# Nanobody variants against a bacterial toxin

The target is a bacterial toxin.

Target sequence: MPRFHLTRAAADDLTAIFLEGIEQFGLPQADAYHEGLSAIFAFLADYPHAARLREEISPPVRVHPYKAHLVIYDVGNEGEVIILRVRHGREDWTSSNYDG

Starting nanobody, numbered sequentially like the target: QVQLQESGGGLVQPGGSLRLSCAASGFTFTTLYASWVRQAPGEGREWVSVIIGANGVTYYVDSVKGRFTIARDNVKNTLYLLMDSLKSDDTAVYYCAKRAMGSSGYTALYWGQGTQVTVSS

Co-folded model of the target and the binder:
Amino acid sequence: MPRFHLTRAAADDLTAIFLEGIEQFGLPQADAYHEGLSAIFAFLADYPHAARLREEISPPVRVHPYKAHLVIYDVGNEGEVIILRVRHGREDWTSSNYDG
Amino acid sequence: QVQLQESGGGLVQPGGSLRLSCAASGFTFTTLYASWVRQAPGEGREWVSVIIGANGVTYYVDSVKGRFTIARDNVKNTLYLLMDSLKSDDTAVYYCAKRAMGSSGYTALYWGQGTQVTVSS
């Protein structure tokens, strides 16, 4: 099993991204984008410190880009990766309210 | 069945260039991710570069940005690391690593045997 977990908010973010992708670009492109996000999660699980800890954010989090989106994650005490949110890079994601 | 074999390492002077290759069998480089990871003498592993999914989005560790390029050739089923402006700090064994789906629906990380890069005057 991958050594990462999605929060409910992150899972909802992924669903919204996928559905919007189908509507705007069609299923093949939406599938490829979703696959890329899943690949980033696997990469971060293998290399949890790939992104620096952003201490300027409260609570501190790590942020790694994928195309137009940012993967916001934390590393637990046992080294597990927790995907907190997946937000569009032009959004104010630092206010981090769950939408949905 | 899944196999990775690196080649192209060698001894070069600072400022020199090398191209590493990683030939693959049993999978393609268009799924999940593939990466280059290096291990310098007496050090732990350091990821260097990654190429993500079918779209081929790439990322690099800060110390190699602008100098290294990860690329793939899906016809030859080969992953590359093009290394320019090499520095002594780049001296390491370089490994190709691929996350691929196993037969039971779980993924596994597969590694090559490594190729030595030595940057020395």

All structures and binding outcomes here come from computational prediction, and none is measured.

## 1. Tyr33Arg + Arg99Tyr

With Tyr33Arg + Arg99Tyr, the design is predicted to bind far more weakly than the starting nanobody, which remains the template. In the template, CDR1 Tyr33 lies against target Ala42, Phe43, Asp46 and Tyr47 and hydrogen-bonds to Asp46, while CDR3 Arg99 forms a salt bridge with the same aspartate. The variant has no reliable pose, so the ring and the charge do not appear interchangeable.

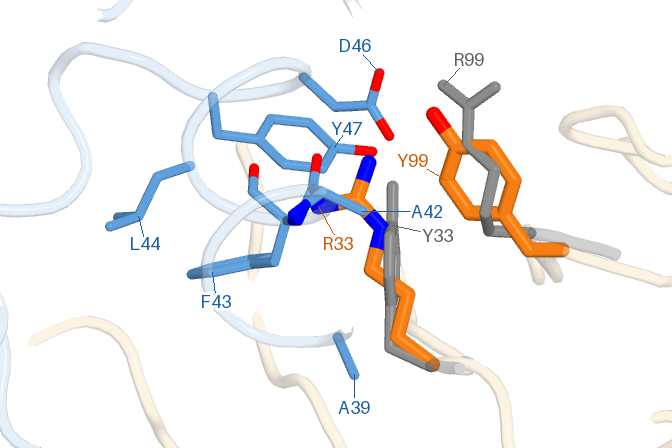
Tyr33Arg + Arg99Tyr laid onto the template's pose, with old side chains gray, new ones orange and target residues, including Phe43, Asp46 and Tyr47, blue. In every panel, a dashed line is a polar contact in that particular model; the text counts only contacts that most of the models share.

## 2. Tyr33Met + Ile52Thr

The predicted effect of Tyr33Met + Ile52Thr is strongly negative. Besides losing the tyrosine ring, the binder trades CDR2 Ile52, which rests on Gly36 and Ile40 of the target helix, for a smaller, polar residue. The complex cannot be modelled confidently, and this design alone cannot separate the two substitutions.

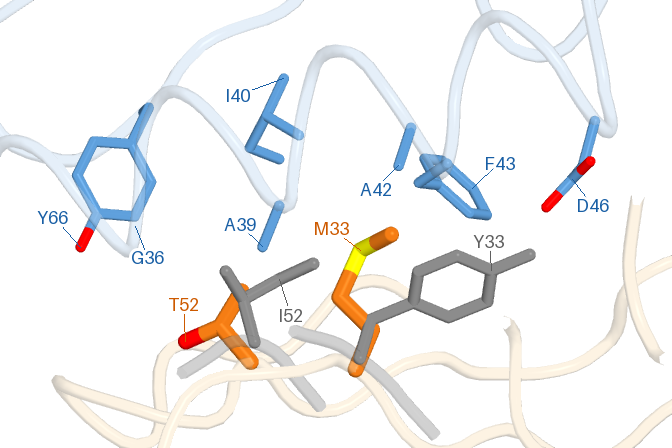
Tyr33Met + Ile52Thr superimposed on the template's pose, beside target Gly36, Ile40, Phe43 and Asp46.

## 3. Tyr33Val

Tyr33Val alone gives much weaker predicted binding, with no dependable pose. Valine is hydrophobic but probably too short to cover the target surface from Ala42 to Tyr47, and it has no hydroxyl to offer Asp46.

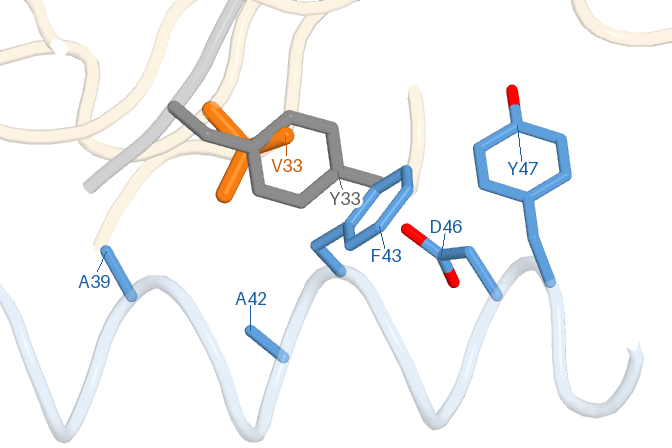
Tyr33Val with target Ala42, Phe43, Asp46 and Tyr47.

## 4. Tyr33Asn + Arg99Thr

Tyr33Asn + Arg99Thr has a large negative predicted effect, and the binder's placement becomes uncertain. Both new side chains can form hydrogen bonds, but neither supplies the broad ring that met target Phe43 and Tyr47 or the positive charge that paired with Asp46.

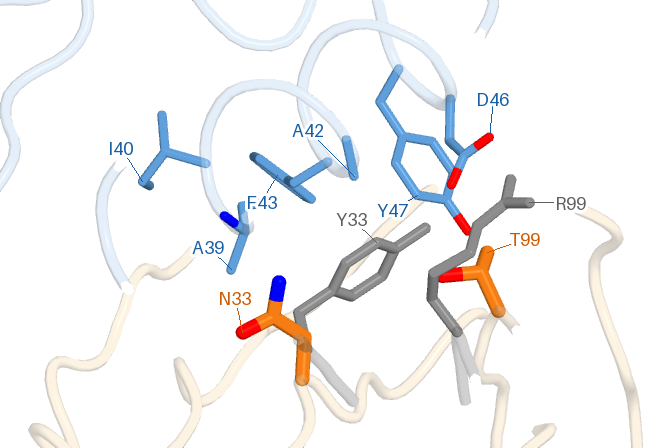
Tyr33Asn + Arg99Thr placed on the template's pose, near target Phe43, Asp46 and Tyr47.

## 5. Tyr33Met

The design carrying only Tyr33Met is predicted to bind far more weakly, so this substitution is damaging even without its partner from design 2. No trustworthy pose emerges. A long, flexible hydrophobic chain apparently cannot replace a flat ring that both covers the target helix and hydrogen-bonds to its Asp46.

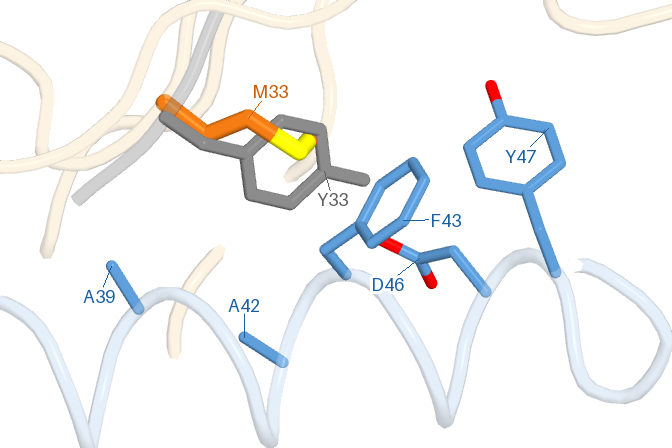
Tyr33Met overlaid on the template's pose, with target Ala42, Phe43, Asp46 and Tyr47.

## 6. Ile52Ser

For Ile52Ser the predicted effect is negative, and the pose is unresolved. Small, polar serine probably leaves uncovered the nonpolar patch at target Gly36 and Ile40 that isoleucine occupies.

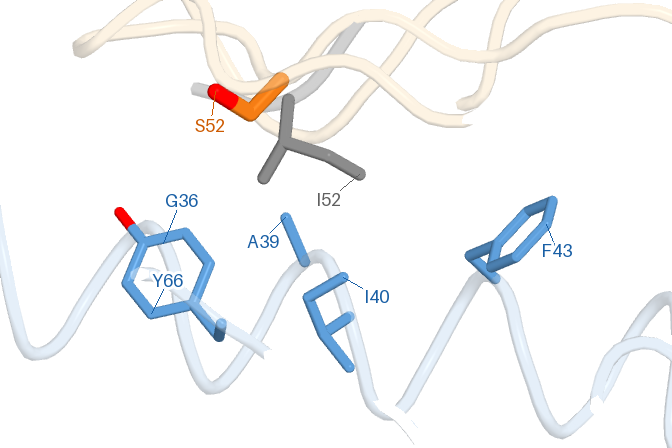
Ile52Ser set onto the template's pose, facing target Gly36, Ala39 and Ile40.

## 7. Ile52Val

Ile52Val sharply weakens predicted binding and yields no reliable complex. Valine keeps isoleucine's branching but is one carbon shorter, which suggests that reach toward target Gly36 and Ile40 matters. The contacts do not explain why it fares worse than serine.

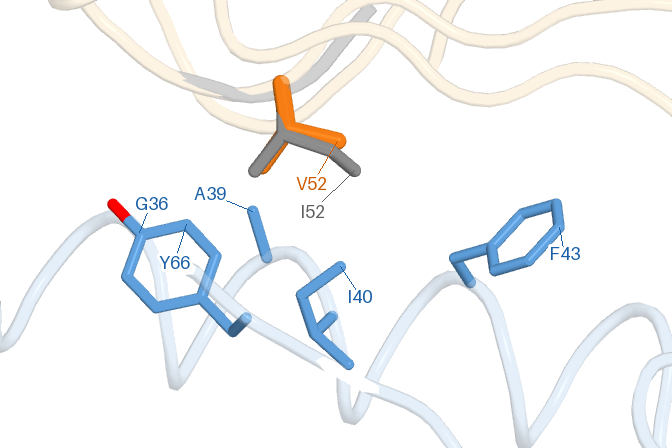
Ile52Val beside target Gly36, Ala39 and Ile40.

## 8. Ala54Ser

The Ala54Ser design is predicted to bind more tightly and becomes the template. Ala54 in CDR2 has no consistent target contact, whereas serine hydrogen-bonds to the backbone of target Ala32 and Gly36. A small hydroxyl plausibly suits main chain left accessible by a glycine. Nearby, binder Asn55 gains a hydrogen bond to target Tyr66, while binder Val57 loses contact with that residue.

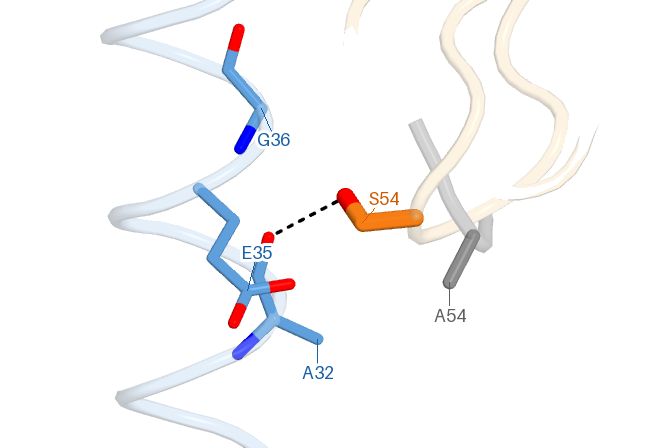
Ala54Ser with target Ala32, Glu35 and Gly36.

## 9. Ile52Tyr

Ile52Tyr has a strongly negative predicted effect. In the current template, Ile52 fits against target Gly36, Ala39 and Ile40; with tyrosine, the binder cannot be placed confidently. The ring may be too bulky, and since smaller residues also lose ground, the site seems to require a particular shape.

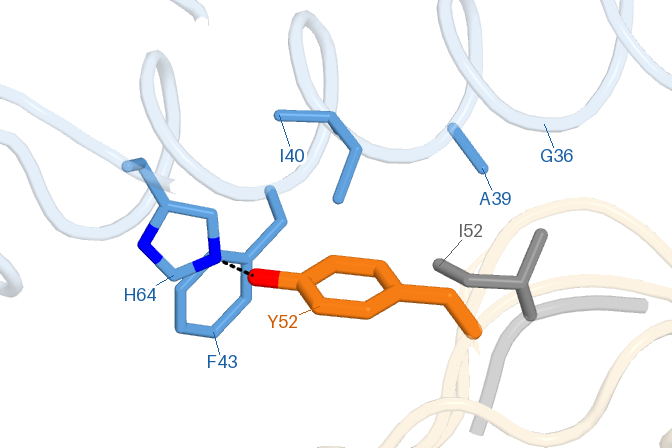
Ile52Tyr among target Gly36, Ala39, Ile40 and Phe43.

## 10. Val57Ala + Leu109Lys

Predicted binding is much weaker with Val57Ala + Leu109Lys. The template's Val57 touches target Lys67, and its CDR3 Leu109 touches target Asp46. Alanine shortens the first side chain, and although lysine could in principle pair with the aspartate, no credible pose supports this. Either substitution could be responsible.

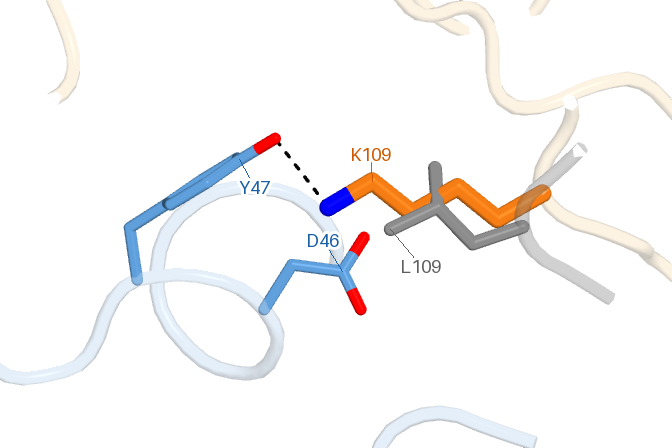
Leu109Lys next to target Asp46 and Tyr47.

## 11. Asn55Asp

The predicted effect of Asn55Asp is positive, and it joins Ala54Ser in the template. This CDR2 residue exchanges its hydrogen bond to target Tyr66 for packing and a salt bridge with Lys67 in the adjoining target loop. Binder Ser54 loses its hydrogen bonds to the target backbone, so the new charge pair, gained with little change in size, appears to outweigh those losses.

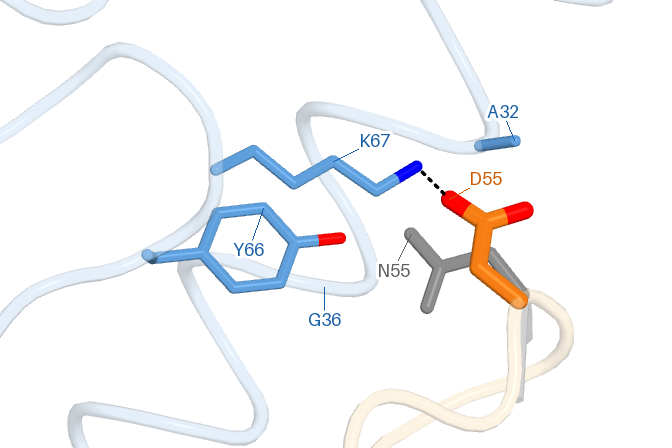
Asn55Asp with target Tyr66 and Lys67.

## 12. Ser54Tyr + Tyr59Trp

With Ser54Tyr + Tyr59Trp, the nanobody is predicted to bind far more weakly and has no well-defined pose. In the template, Ser54 only grazes target Ala32, while CDR2 Tyr59 lies against target Ile40, His64 and Pro65 and hydrogen-bonds to the Pro65 backbone. Tryptophan lacks tyrosine's hydroxyl and both substitutions add bulk, but their separate costs are unknown.

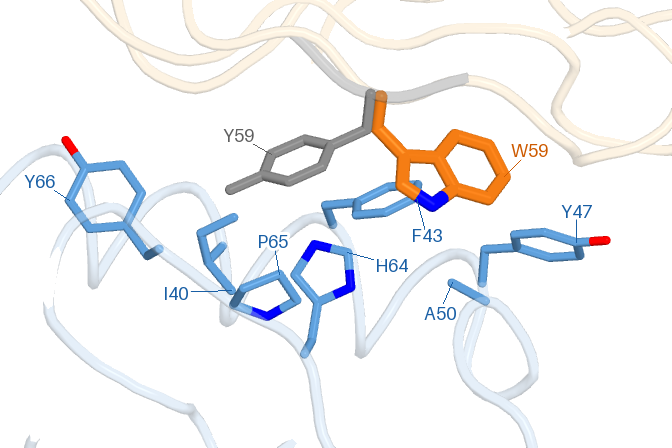
Tyr59Trp near target Ile40, His64 and Pro65.

## 13. Arg99Gly

Arg99Gly causes a large drop in predicted binding. The salt bridge to target Asp46 disappears, and glycine makes no lasting contact. Binder Leu32, Ile52 and Thr107 pick up contacts with target Ala39, Tyr66 and Ala42, respectively, but these do not compensate. The lost charge pair is the likeliest cause, though glycine may also loosen CDR3.

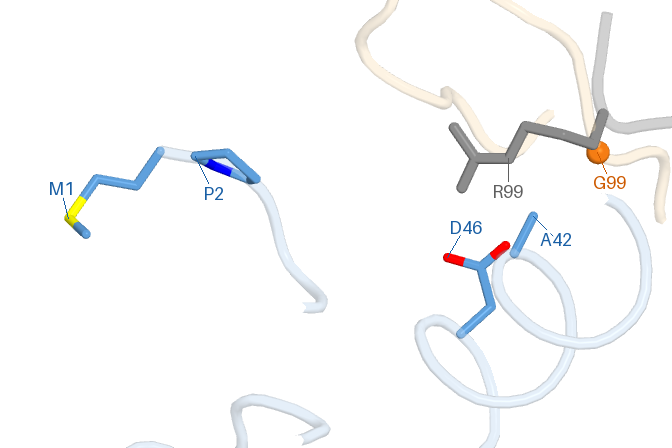
Arg99Gly with target Pro2, Ala42 and Asp46.

## 14. Ile52Leu + Asp55Gln

The Ile52Leu + Asp55Gln design is predicted to bind more weakly. Leucine keeps contact with target Ala39 and Ile40 but not Gly36, and neutral glutamine gives up the salt bridge to target Lys67, resting on Ala32 instead. New hydrogen bonds from binder Ser54 to target Glu35, and from binder Tyr59 to the target's Lys67 backbone, apparently fall short of restoring the balance. Neither substitution is tested alone.

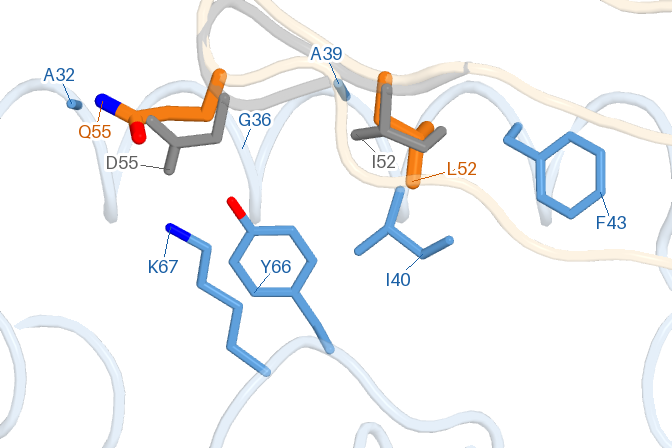
Ile52Leu + Asp55Gln with target Ala32, Gly36, Ala39, Ile40 and Lys67.

## 15. Tyr33His + Arg99Trp

For Tyr33His + Arg99Trp, the predicted effect is strongly negative and the binding geometry is uncertain. Both replacements are aromatic, yet they remove the hydroxyl and the guanidinium group that engage target Asp46. Rings alone seem insufficient around this acidic residue.

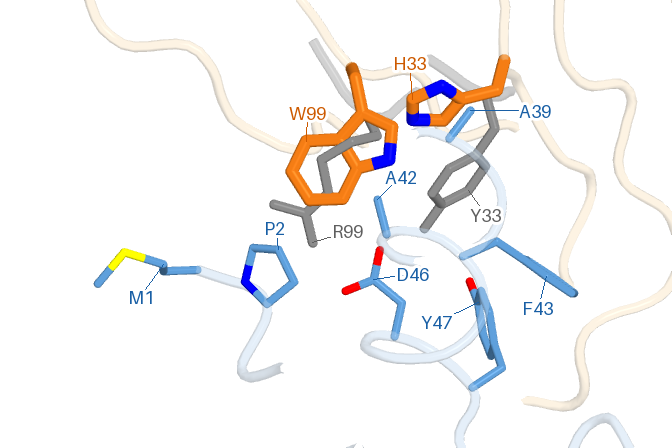
Tyr33His + Arg99Trp mapped onto the template's pose, near target Phe43, Asp46 and Tyr47.

## 16. Phe29Leu + Ala108Val

With Phe29Leu + Ala108Val, the design is predicted to bind more tightly, and both substitutions are kept. Neither binder position, 29 in CDR1 or 108 in CDR3, contacts the target consistently before or after. Binder Tyr106 regains the contact with target Met1 seen in the starting design. An indirect effect on loop shape is possible, but the contacts do not show which substitution helps or how.

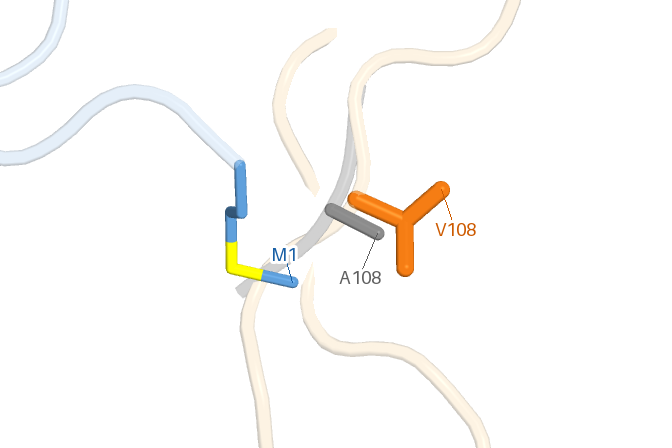
Ala108Val with target Met1.

## The best design and what the predictions favor

Design 16 ranks highest, carrying Phe29Leu + Ala54Ser + Asn55Asp + Ala108Val. It is predicted to bind far more tightly than the starting nanobody, and its interface is modelled with moderate confidence.

Final sequence: QVQLQESGGGLVQPGGSLRLSCAASGFTLTTLYASWVRQAPGEGREWVSVIIGSDGVTYYVDSVKGRFTIARDNVKNTLYLLMDSLKSDDTAVYYCAKRAMGSSGYTVLYWGQGTQVTVSS

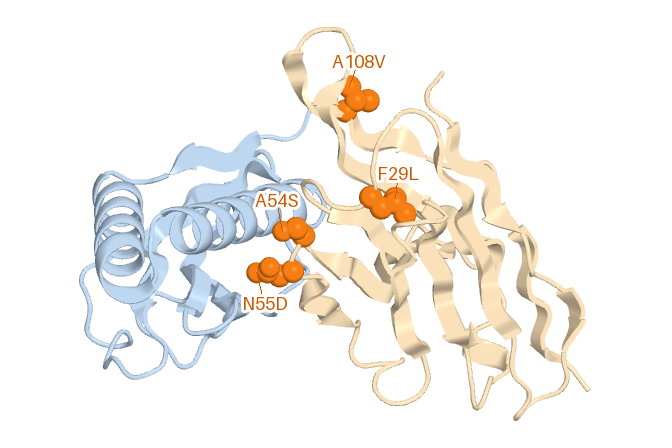
The whole final complex, with the target pale blue, the binder pale orange and side chains that differ from the start as orange spheres.

The predictions favor a binder that covers the target helix with closely fitting aromatic and aliphatic side chains. Binder Tyr33, supported by framework Trp47 and Val50, covers the area around target Phe43 and Tyr47, while binder Ile52 fits against target Ala39 and Ile40. Binder Tyr59 and Val57 extend the interface along the target from His64 to Lys67.

Two charge pairs complement this packing: binder Arg99 with target Asp46, and binder Asp55 with target Lys67. Serine is preferred to alanine at binder position 54, although its hydrogen bonds do not persist, and Leu29 with Val108 is favored as a pair without direct contact.

The predictions argue against replacing the binder's Tyr33 with an aliphatic residue, shrinking or enlarging Ile52, or removing the Arg99 side chain. Substitutions at binder positions 57, 59 and 109 also warrant caution, although they are disfavored only as parts of pairs.